Engineer: What is the target, and where does the binder sit?

Analyst: It is large ribosomal subunit protein uL1 from Planctomycetota, possibly just one domain. The site combines a helical surface rich in glycine and lysine with an adjoining loop.

Engineer: The target sequence is: MKVRRSKRYKASAKEWSQAPLKLADAVKKLKTYTPTKFDQSIDCVVQLGIDTKQADQLIRGAVSLPHGIGKSKKVVAFCEDSDVEGAKKAGAIEAGNDELIQKIMGGWLDFDVAVASPKVMGKAGKLGKVLGPQGKMPSPKNGTVTADVITAVREFAAGKTDFKNDTGGNVHTIVGRYSFEESKLVENIQSFMNVIRRMRPVSAKGTYIKKVAISATMSPSVIVDVSEFNL

The starting design, an 82-residue minibinder, is: MEELYRKLRELRRDFMELLREAPGLGDEELDRRFMALYNRMDRLEEEIFRADATDDEMDRAGGLFYRAAEVYLKLKAYIENR

Predicted complex (target, then binder):
């Protein structure tokens, strides 16, 4: 039987099969794996045909998923004193300038996302030494540097998720929780994929979206058929 | 560090020039020039992170970078809303 020629997929058992599935079927298959006692996050990983040695091919951005990611992110805000209360009301766990900068320079990193007003960042450039290696330095490219800090805090705390390619050209982000309805995961993943498609570097050659996989924290990944994303 | 500061001031200048010219450009040309400046901004951001610099030098570089970023944000908003 041709199905027993599984070496094409490198699987040692059918539950480890790498055969691509349409997105809806991939999400359904992911949901068939044994659930854990925790509501696991669902990650989506996209392997891109980019040259990570060329800065004009690097992919970095953010996306607001239509159904959120099911968990608030810990957001800090670098802003002028007049915005501190508003930023905290919008969901920031800490907001401010000089004191917050010194707290972080002293080693406090217990947050997921930092947003910033450009006006404050002139005295916060030194944070690059600490936050740069962590991937937490605010950047205009993914919307974490913005004149409207309060809106940015609200969006990121509600589940706007950022992404950046790794050295192998893979981009990944959280697209929801295991408990999400299948349709919500599908819509979130489609939204993320649409953003990735629009970000194709002009200089990128060949197939841009090479592989897409989804997984829960404790499950094998499921490969998604990418033919509809390369159109 | 003086070369980095010069590049950052030039980045802001070039973003401002593109913002001024943008109403007269077609979509493809505007997008091409915007992405070229975006990539320059990205490379300079990485250069700042890798600089062996004092806190004061880093704060000055940050100030110059984020002044350019303000113009980038205006240009990005224009492109997204036209």
């Amino acid at each position: 039987m041709k199905v027993r020629r599984s070496k094409r997929y490198k699987a040692s058992a059918k539950e480890w099969s790498q055969a691509p599935l349409k997105l809806a079927d991939a999400v359904k298959k992911l949901k068939t794996y044994t659930p854990t006692k925790f509501d696991q996050s669902i990650d989506c990983v996209v392997q891109l045909g980019i040259d990570t040695k060329q800065a004009d091919q690097l992919i970095r951005g953010a996306v607001s998923l239509p159904h959120g990611i099911g968990k608030s992110k810990k957001v800090v805000a670098f802003c002028e004193d007049s915005d501190v209360e508003g930023a905290k009301k919008a969901g920031a766990i800490e907001a401010g300038n000089d004191e917050l900068i010194q707290k972080i320079m002293g080693g406090w990193l217990d947050f997921d996302v930092a947003v910033a007003s450009p006006k404050v960042m002139g005295k916060a450039g030194k944070l690059g030494k600490v936050l740069g290696p962590q991937g937490k330095m605010p950047s205009p490219k993914n919307g974490t540097v913005t004149a409207d800090v309060i809106t940015a805090v609200r969006e990121f705390a509600a589940g706007k998720t950022d992404f950046k390619n790794d050295t192998g050209g893979n981009v990944h982000t959280i697209v929801g929780r295991y408990s999400f309805e299948e349709s919500k995961l599908v819509e979130n993943i489609q939204s993320f994929m649409n953003v990735i498609r629009r970000m194709r570097p002009v200089s990128a050659k060949g197939t841009y979206i090479k592989k897409v996989a989804i997984s829960a924290t404790m499950s094998p990944s499921v490969i998604v058929d990418v033919s509809e994303f390369n159109l | 560090m003086e070369e980095l500061y010069r590049k950052l001031r030039e980045l802001r200048r070039d973003f401002m020039e593109l913002l001024r010219e943008a109403p007269g450009l077609g979509d493809e040309e505007l997008d091409r020039r915007f992405m070229a400046l975006y990539n320059r901004m990205d490379r300079l951001e990485e250069e700042i992170f890798r600089a062996d610099a004092t806190d004061d030098e880093m704060d000055r570089a940050g100030g110059l970078f984020y002044r350019a970023a303000e113009v980038y944000l205006k240009l990005k908003a224009y492109i997204e809303n036209r």

Analyst: Its second and third helices face the target, and every swap is in the binder. All structures and outcomes here are a model's predictions, plausible but unverified by measurement. Each mutant is made from the baseline, the best design so far, and compared with it.

Engineer: Take tryptophan in place of Asp55, glutamine in place of Asp59 and serine in place of Gly63. A gain or a loss for binding?

Analyst: A predicted gain, and the new baseline. On the third helix, Trp55 gives up a salt bridge to target Lys129 but lies against the target's Met105, Lys126, Lys129 and Val130. Lysine stems are hydrocarbon, so they can suit an aromatic ring. Gln59 loses the salt bridge to target Lys126, keeps hydrogen bonds to the target backbone at Gly125 and Lys126, and adds one at Gly122. Ser63 only grazes the surface. No single swap can claim the credit.

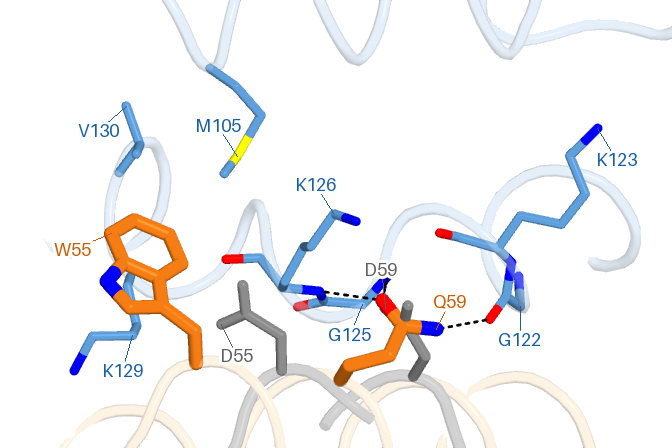
Tryptophan in place of Asp55 and glutamine in place of Asp59 near target Met105, Gly122, Lys126 and Lys129, with old side chains gray, new ones orange and target residues blue. Only one of the repeated predictions is pictured each time, with dashes for its possible hydrogen bonds; only those that persist from model to model count as bonds in the text.

Engineer: Evaluate proline in place of Glu45 with leucine in place of Glu46: better binder, worse or equivalent?

Analyst: A much worse binder, as modelled, with no reliable placement on the target. These second-helix glutamates form salt bridges with target Arg60 and Lys164, and Glu45 hydrogen-bonds to target Ser139. Neither replacement can do that, and proline may also disrupt the helix.

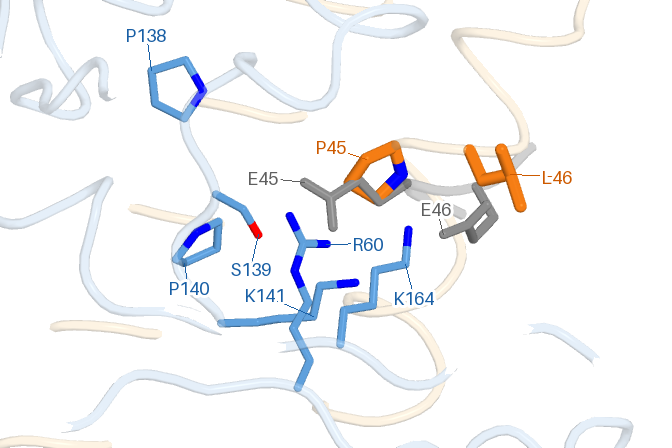
Proline in place of Glu45 and leucine in place of Glu46, overlaid on the baseline pose near target Arg60, Ser139 and Lys164.

Engineer: How does valine in place of Ala69 affect binding strength?

Analyst: Predicted strength increases, so Val69 joins the baseline. Alanine on the third helix touches target Pro140, while valine also reaches target Val145, probably filling a small hydrophobic gap. The gain comes even though binder Asn39 loses contact with target Asp56 and binder Glu46 loses its salt bridge.

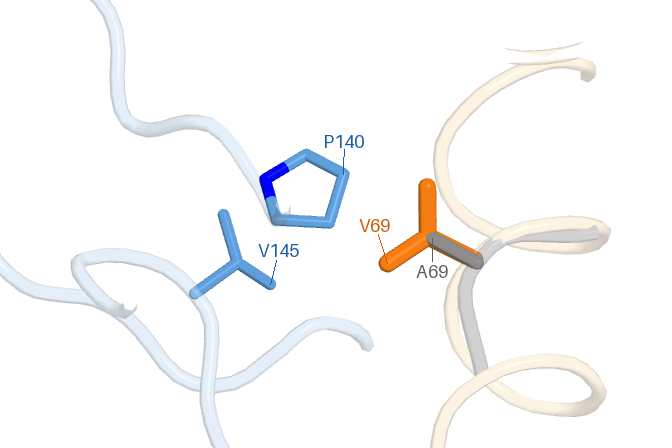
Valine in place of Ala69, beside target Pro140 and Val145.

Engineer: Is asparagine in place of Asp42, with aspartate in place of Gly62, a gain or a loss?

Analyst: A large predicted loss, leaving the binding position uncertain. Asparagine cannot keep Asp42's salt bridge to target Lys141. Aspartate puts a charge where glycine just brushes target Gly125, which may be costly to bury. Either could be responsible.

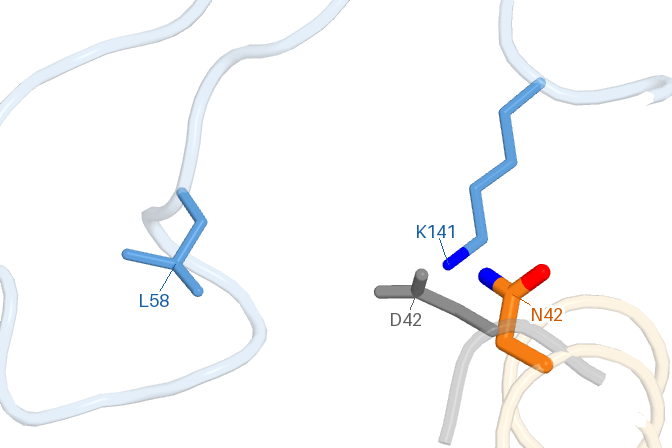
Asparagine in place of Asp42, with target Leu58 and Lys141.

Engineer: How does tryptophan in place of Val69 compare?

Analyst: It is predicted to bind far worse, and no convincing complex emerges. Valine fits against target Pro140 and Val145. The space there seems to take a little more than alanine, but not a double ring.

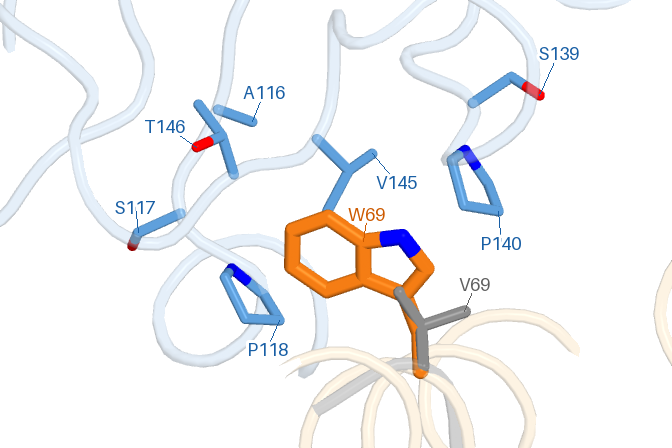
Tryptophan in place of Val69, overlaid on the baseline pose near target Pro118, Pro140 and Val145.

Engineer: What is the impact of arginine in place of Glu70 and lysine in place of Leu73?

Analyst: Computed binding strength falls sharply, with no trustworthy pose. Both original residues rest on target Pro118, and Leu73 also meets target Val145 and Thr146. Two positive charges probably suit this largely nonpolar patch poorly, though their effects cannot be separated.

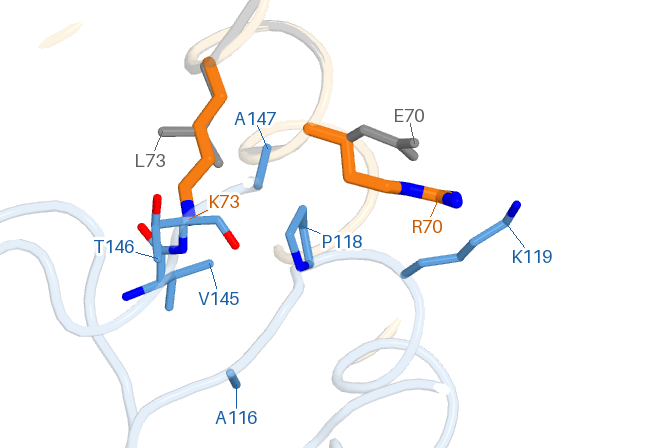
Arginine in place of Glu70 and lysine in place of Leu73, overlaid on the baseline pose near target Pro118, Val145 and Thr146.

Engineer: Would tyrosine in place of Gln59 be a gain or a loss?

Analyst: A heavy predicted loss, with the docking unresolved. Glutamine's amide bonds to the target backbone at Gly122, Gly125 and Lys126. A rigid, bulky ring presumably cannot reproduce that arrangement.

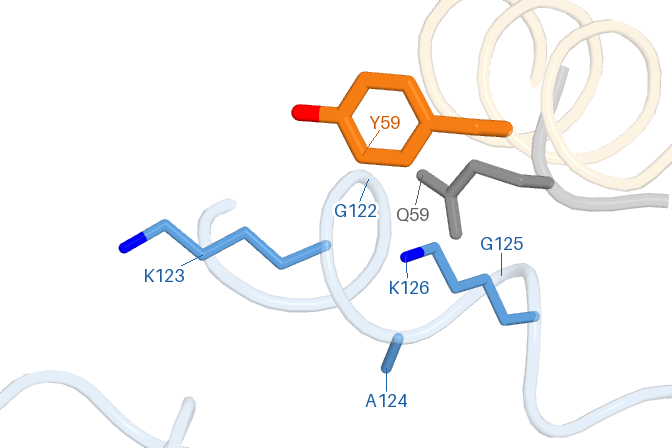
Tyrosine in place of Gln59, near target Gly122, Gly125 and Lys126.

Engineer: Evaluate glutamate in place of Gln59.

Analyst: A far worse binder in the model, again without a dependable pose. Glutamate has nearly glutamine's shape but cannot donate a hydrogen bond to a backbone carbonyl. That may matter, but the starting aspartate bonds to this backbone too, so negative charge alone is an incomplete explanation.

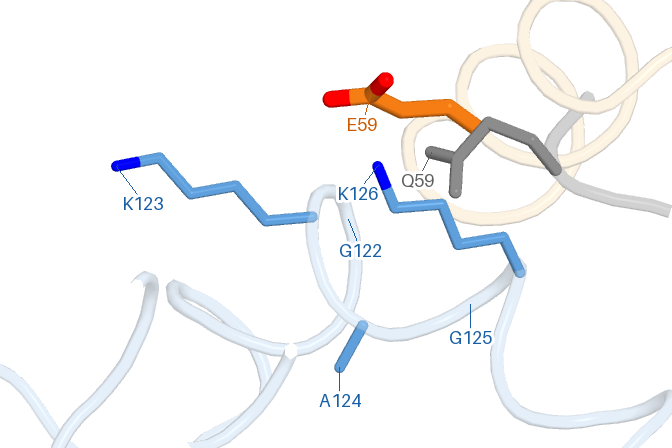
Glutamate in place of Gln59, near target Gly122, Gly125 and Lys126.

Engineer: What do leucine in place of Phe49 and lysine in place of Gln59 do to binding strength?

Analyst: Predicted strength drops steeply. Lys59 loses the backbone hydrogen bonds and only skims target Gly122 and Lys126. On the second helix, Phe49 covers target Gly132 and Met137, whereas leucine meets Gly128 instead. Binder Val69 also loses target Val145, suggesting a wider loosening.

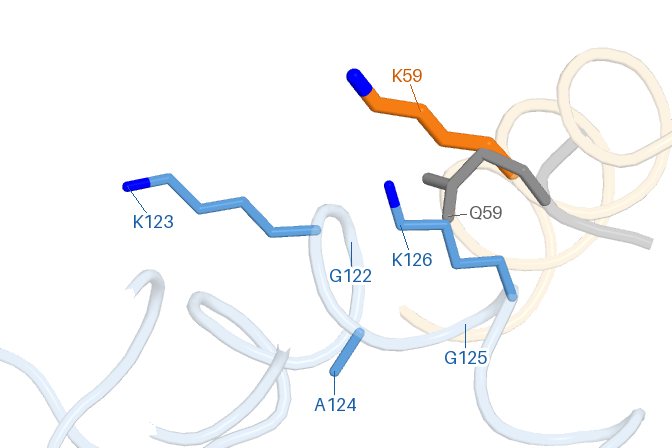
Lysine in place of Gln59, near target Gly122 and Lys126.

Engineer: Is histidine in place of Tyr72 a gain or a loss?

Analyst: Seemingly neither; the prediction is a wash, so Tyr72 stays. Tyrosine lies against target Pro140, which the smaller histidine scarcely reaches, while binder Glu46 regains its salt bridge to target Lys164. The changes may offset each other, or this ring contact may matter little.

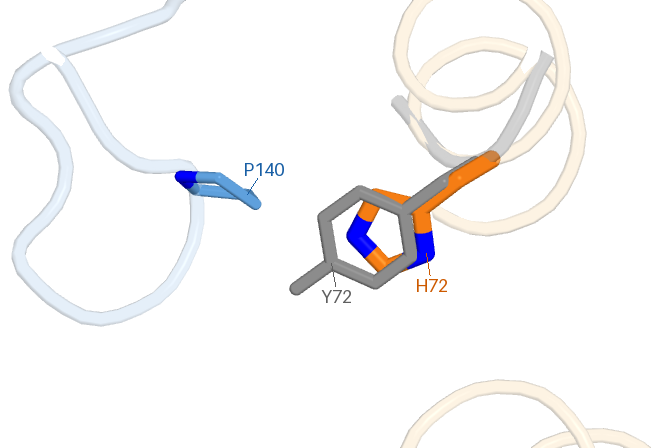
Histidine in place of Tyr72, beside target Pro140.

Engineer: With lysine in place of Glu45 and asparagine in place of Ser63, is the binder better, worse or equivalent?

Analyst: Predicted to be much worse, with no settled placement. In this baseline, Glu45 hydrogen-bonds to target Ser139 and pairs with target Lys141, so lysine could turn attraction into repulsion. Ser63 only brushes target Gly122, but asparagine there may share the blame.

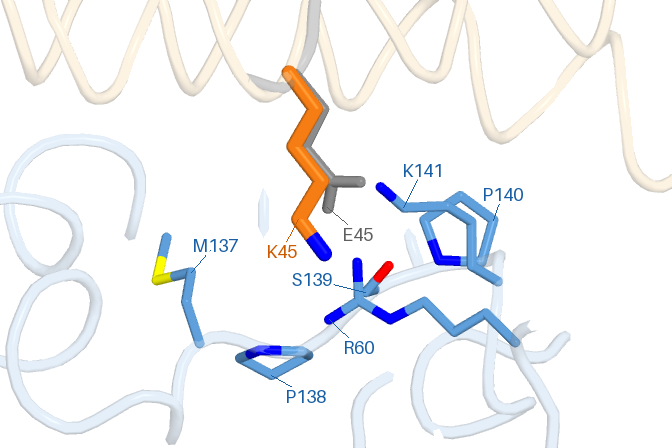
Lysine in place of Glu45, overlaid on the baseline pose near target Ser139 and Lys141.

Engineer: Identify the impact of tyrosine in place of Asn39, isoleucine in place of Asp42 and lysine in place of Tyr72.

Analyst: Modelled binding weakens greatly, and the pose is uncertain. Asn39 hardly meets target Ala55, Asp42 pairs with target Lys141, and Tyr72 rests on target Pro140. Both mutants that remove Asp42 fare badly, which points to its salt bridge, though neither isolates it.

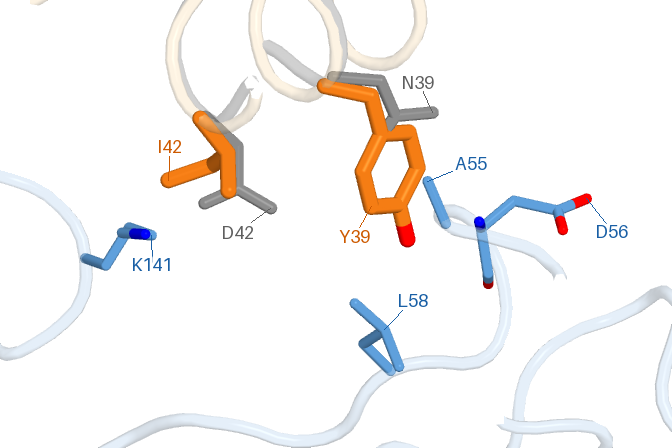
Tyrosine in place of Asn39 and isoleucine in place of Asp42, overlaid on the baseline pose near target Ala55, Asp56 and Lys141.

Engineer: Is glutamate in place of Gln59, together with tyrosine in place of Gly62, a gain or a loss?

Analyst: A predicted loss. Glu59 still touches target Lys126, but the backbone hydrogen bonds are gone. Tyr62 spreads over target Gly125, Gly128 and Met137, where glycine offers almost nothing. Binder Phe49 loses target Met137, and binder Met58 loses target Lys126. The setback is milder than with glutamate alone, suggesting that tyrosine compensates in part.

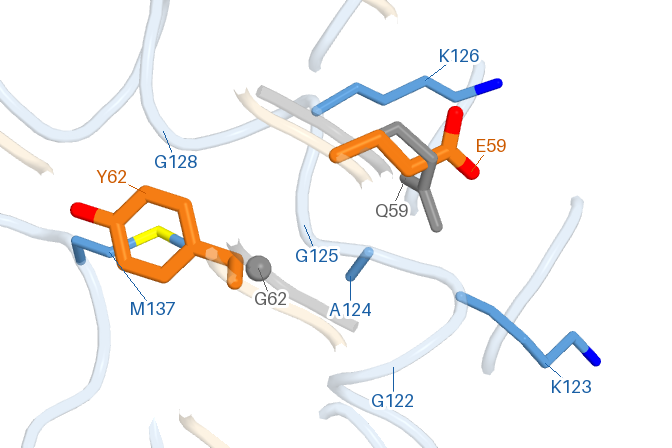
Glutamate in place of Gln59 and tyrosine in place of Gly62, near target Gly125, Lys126, Gly128 and Met137.

Engineer: Evaluate methionine in place of Glu45 with tyrosine in place of Gly62.

Analyst: A better binder by prediction, and both swaps enter the baseline. Tyr62 covers the same patch, where the target's glycines leave room for a flat ring, now with Gln59 retained. Met45 trades glutamate's hydrogen bond and salt bridge for packing against target Met137 and Ser139, though its own contribution is unknown. Binder Phe49 shifts from target Met137 to Pro133, and binder Asp56 pairs with target Lys126 as binder Met58 leaves it.

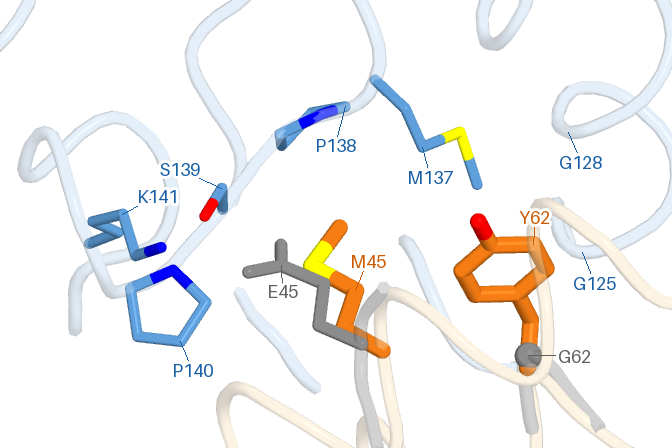
Methionine in place of Glu45 and tyrosine in place of Gly62, near target Gly125, Gly128, Met137 and Ser139.

Engineer: How do isoleucine in place of Met41 and arginine in place of Ser63 affect binding strength?

Analyst: Predicted strength decreases, so neither is kept. Position 41 still rests on target Pro140, and position 63 still only grazes target Gly122. The contacts do not explain this result.

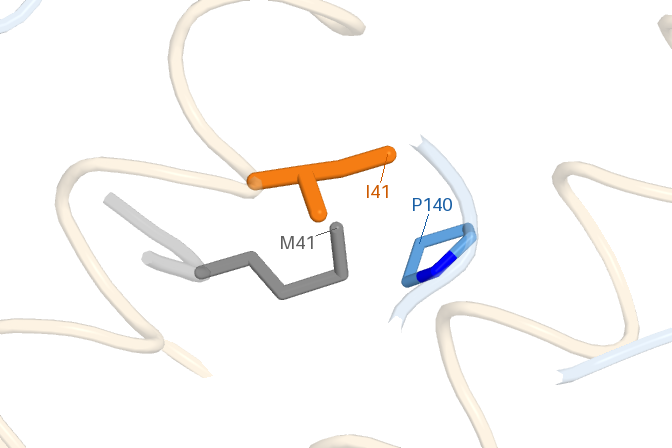
Isoleucine in place of Met41, beside target Pro140.

Engineer: Which design comes out best overall?

Analyst: The one carrying Met45, Trp55, Gln59, Tyr62, Ser63 and Val69. It is predicted to bind far better than the start, with a confidently modelled interface.

Its sequence is: MEELYRKLRELRRDFMELLREAPGLGDEELDRRFMALYNRMDRLMEEIFRADATWDEMQRAYSLFYRAVEVYLKLKAYIENR

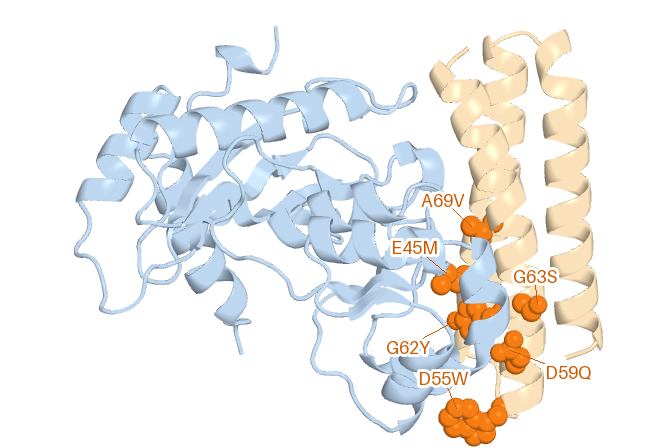
The final complex, with the target pale blue, the binder pale orange and side chains that differ from the start as orange spheres.

Engineer: What does this target want from a binder?

Analyst: The predictions favor broad nonpolar packing with a few well-placed polar groups. Against the target's helical surface, they favor binder Trp55 over the lysine stems, Tyr62 over the glycines and Gln59 bonded to the backbone. Toward the loop, they favor a modest hydrophobic side chain at binder position 69, methionine at 45 alongside Tyr62, and aspartate at 42 for target Lys141. Binder Phe49, Phe65, Tyr66 and Leu73 supply further packing, though none is tested alone.

The clearest things to avoid are tryptophan at binder position 69 and tyrosine or glutamate at 59. On weaker evidence from combined swaps, the predictions also disfavor removing the acid at 42, proline at 45, aspartate at 62, and positive charges at 45, 59, 70 and 73.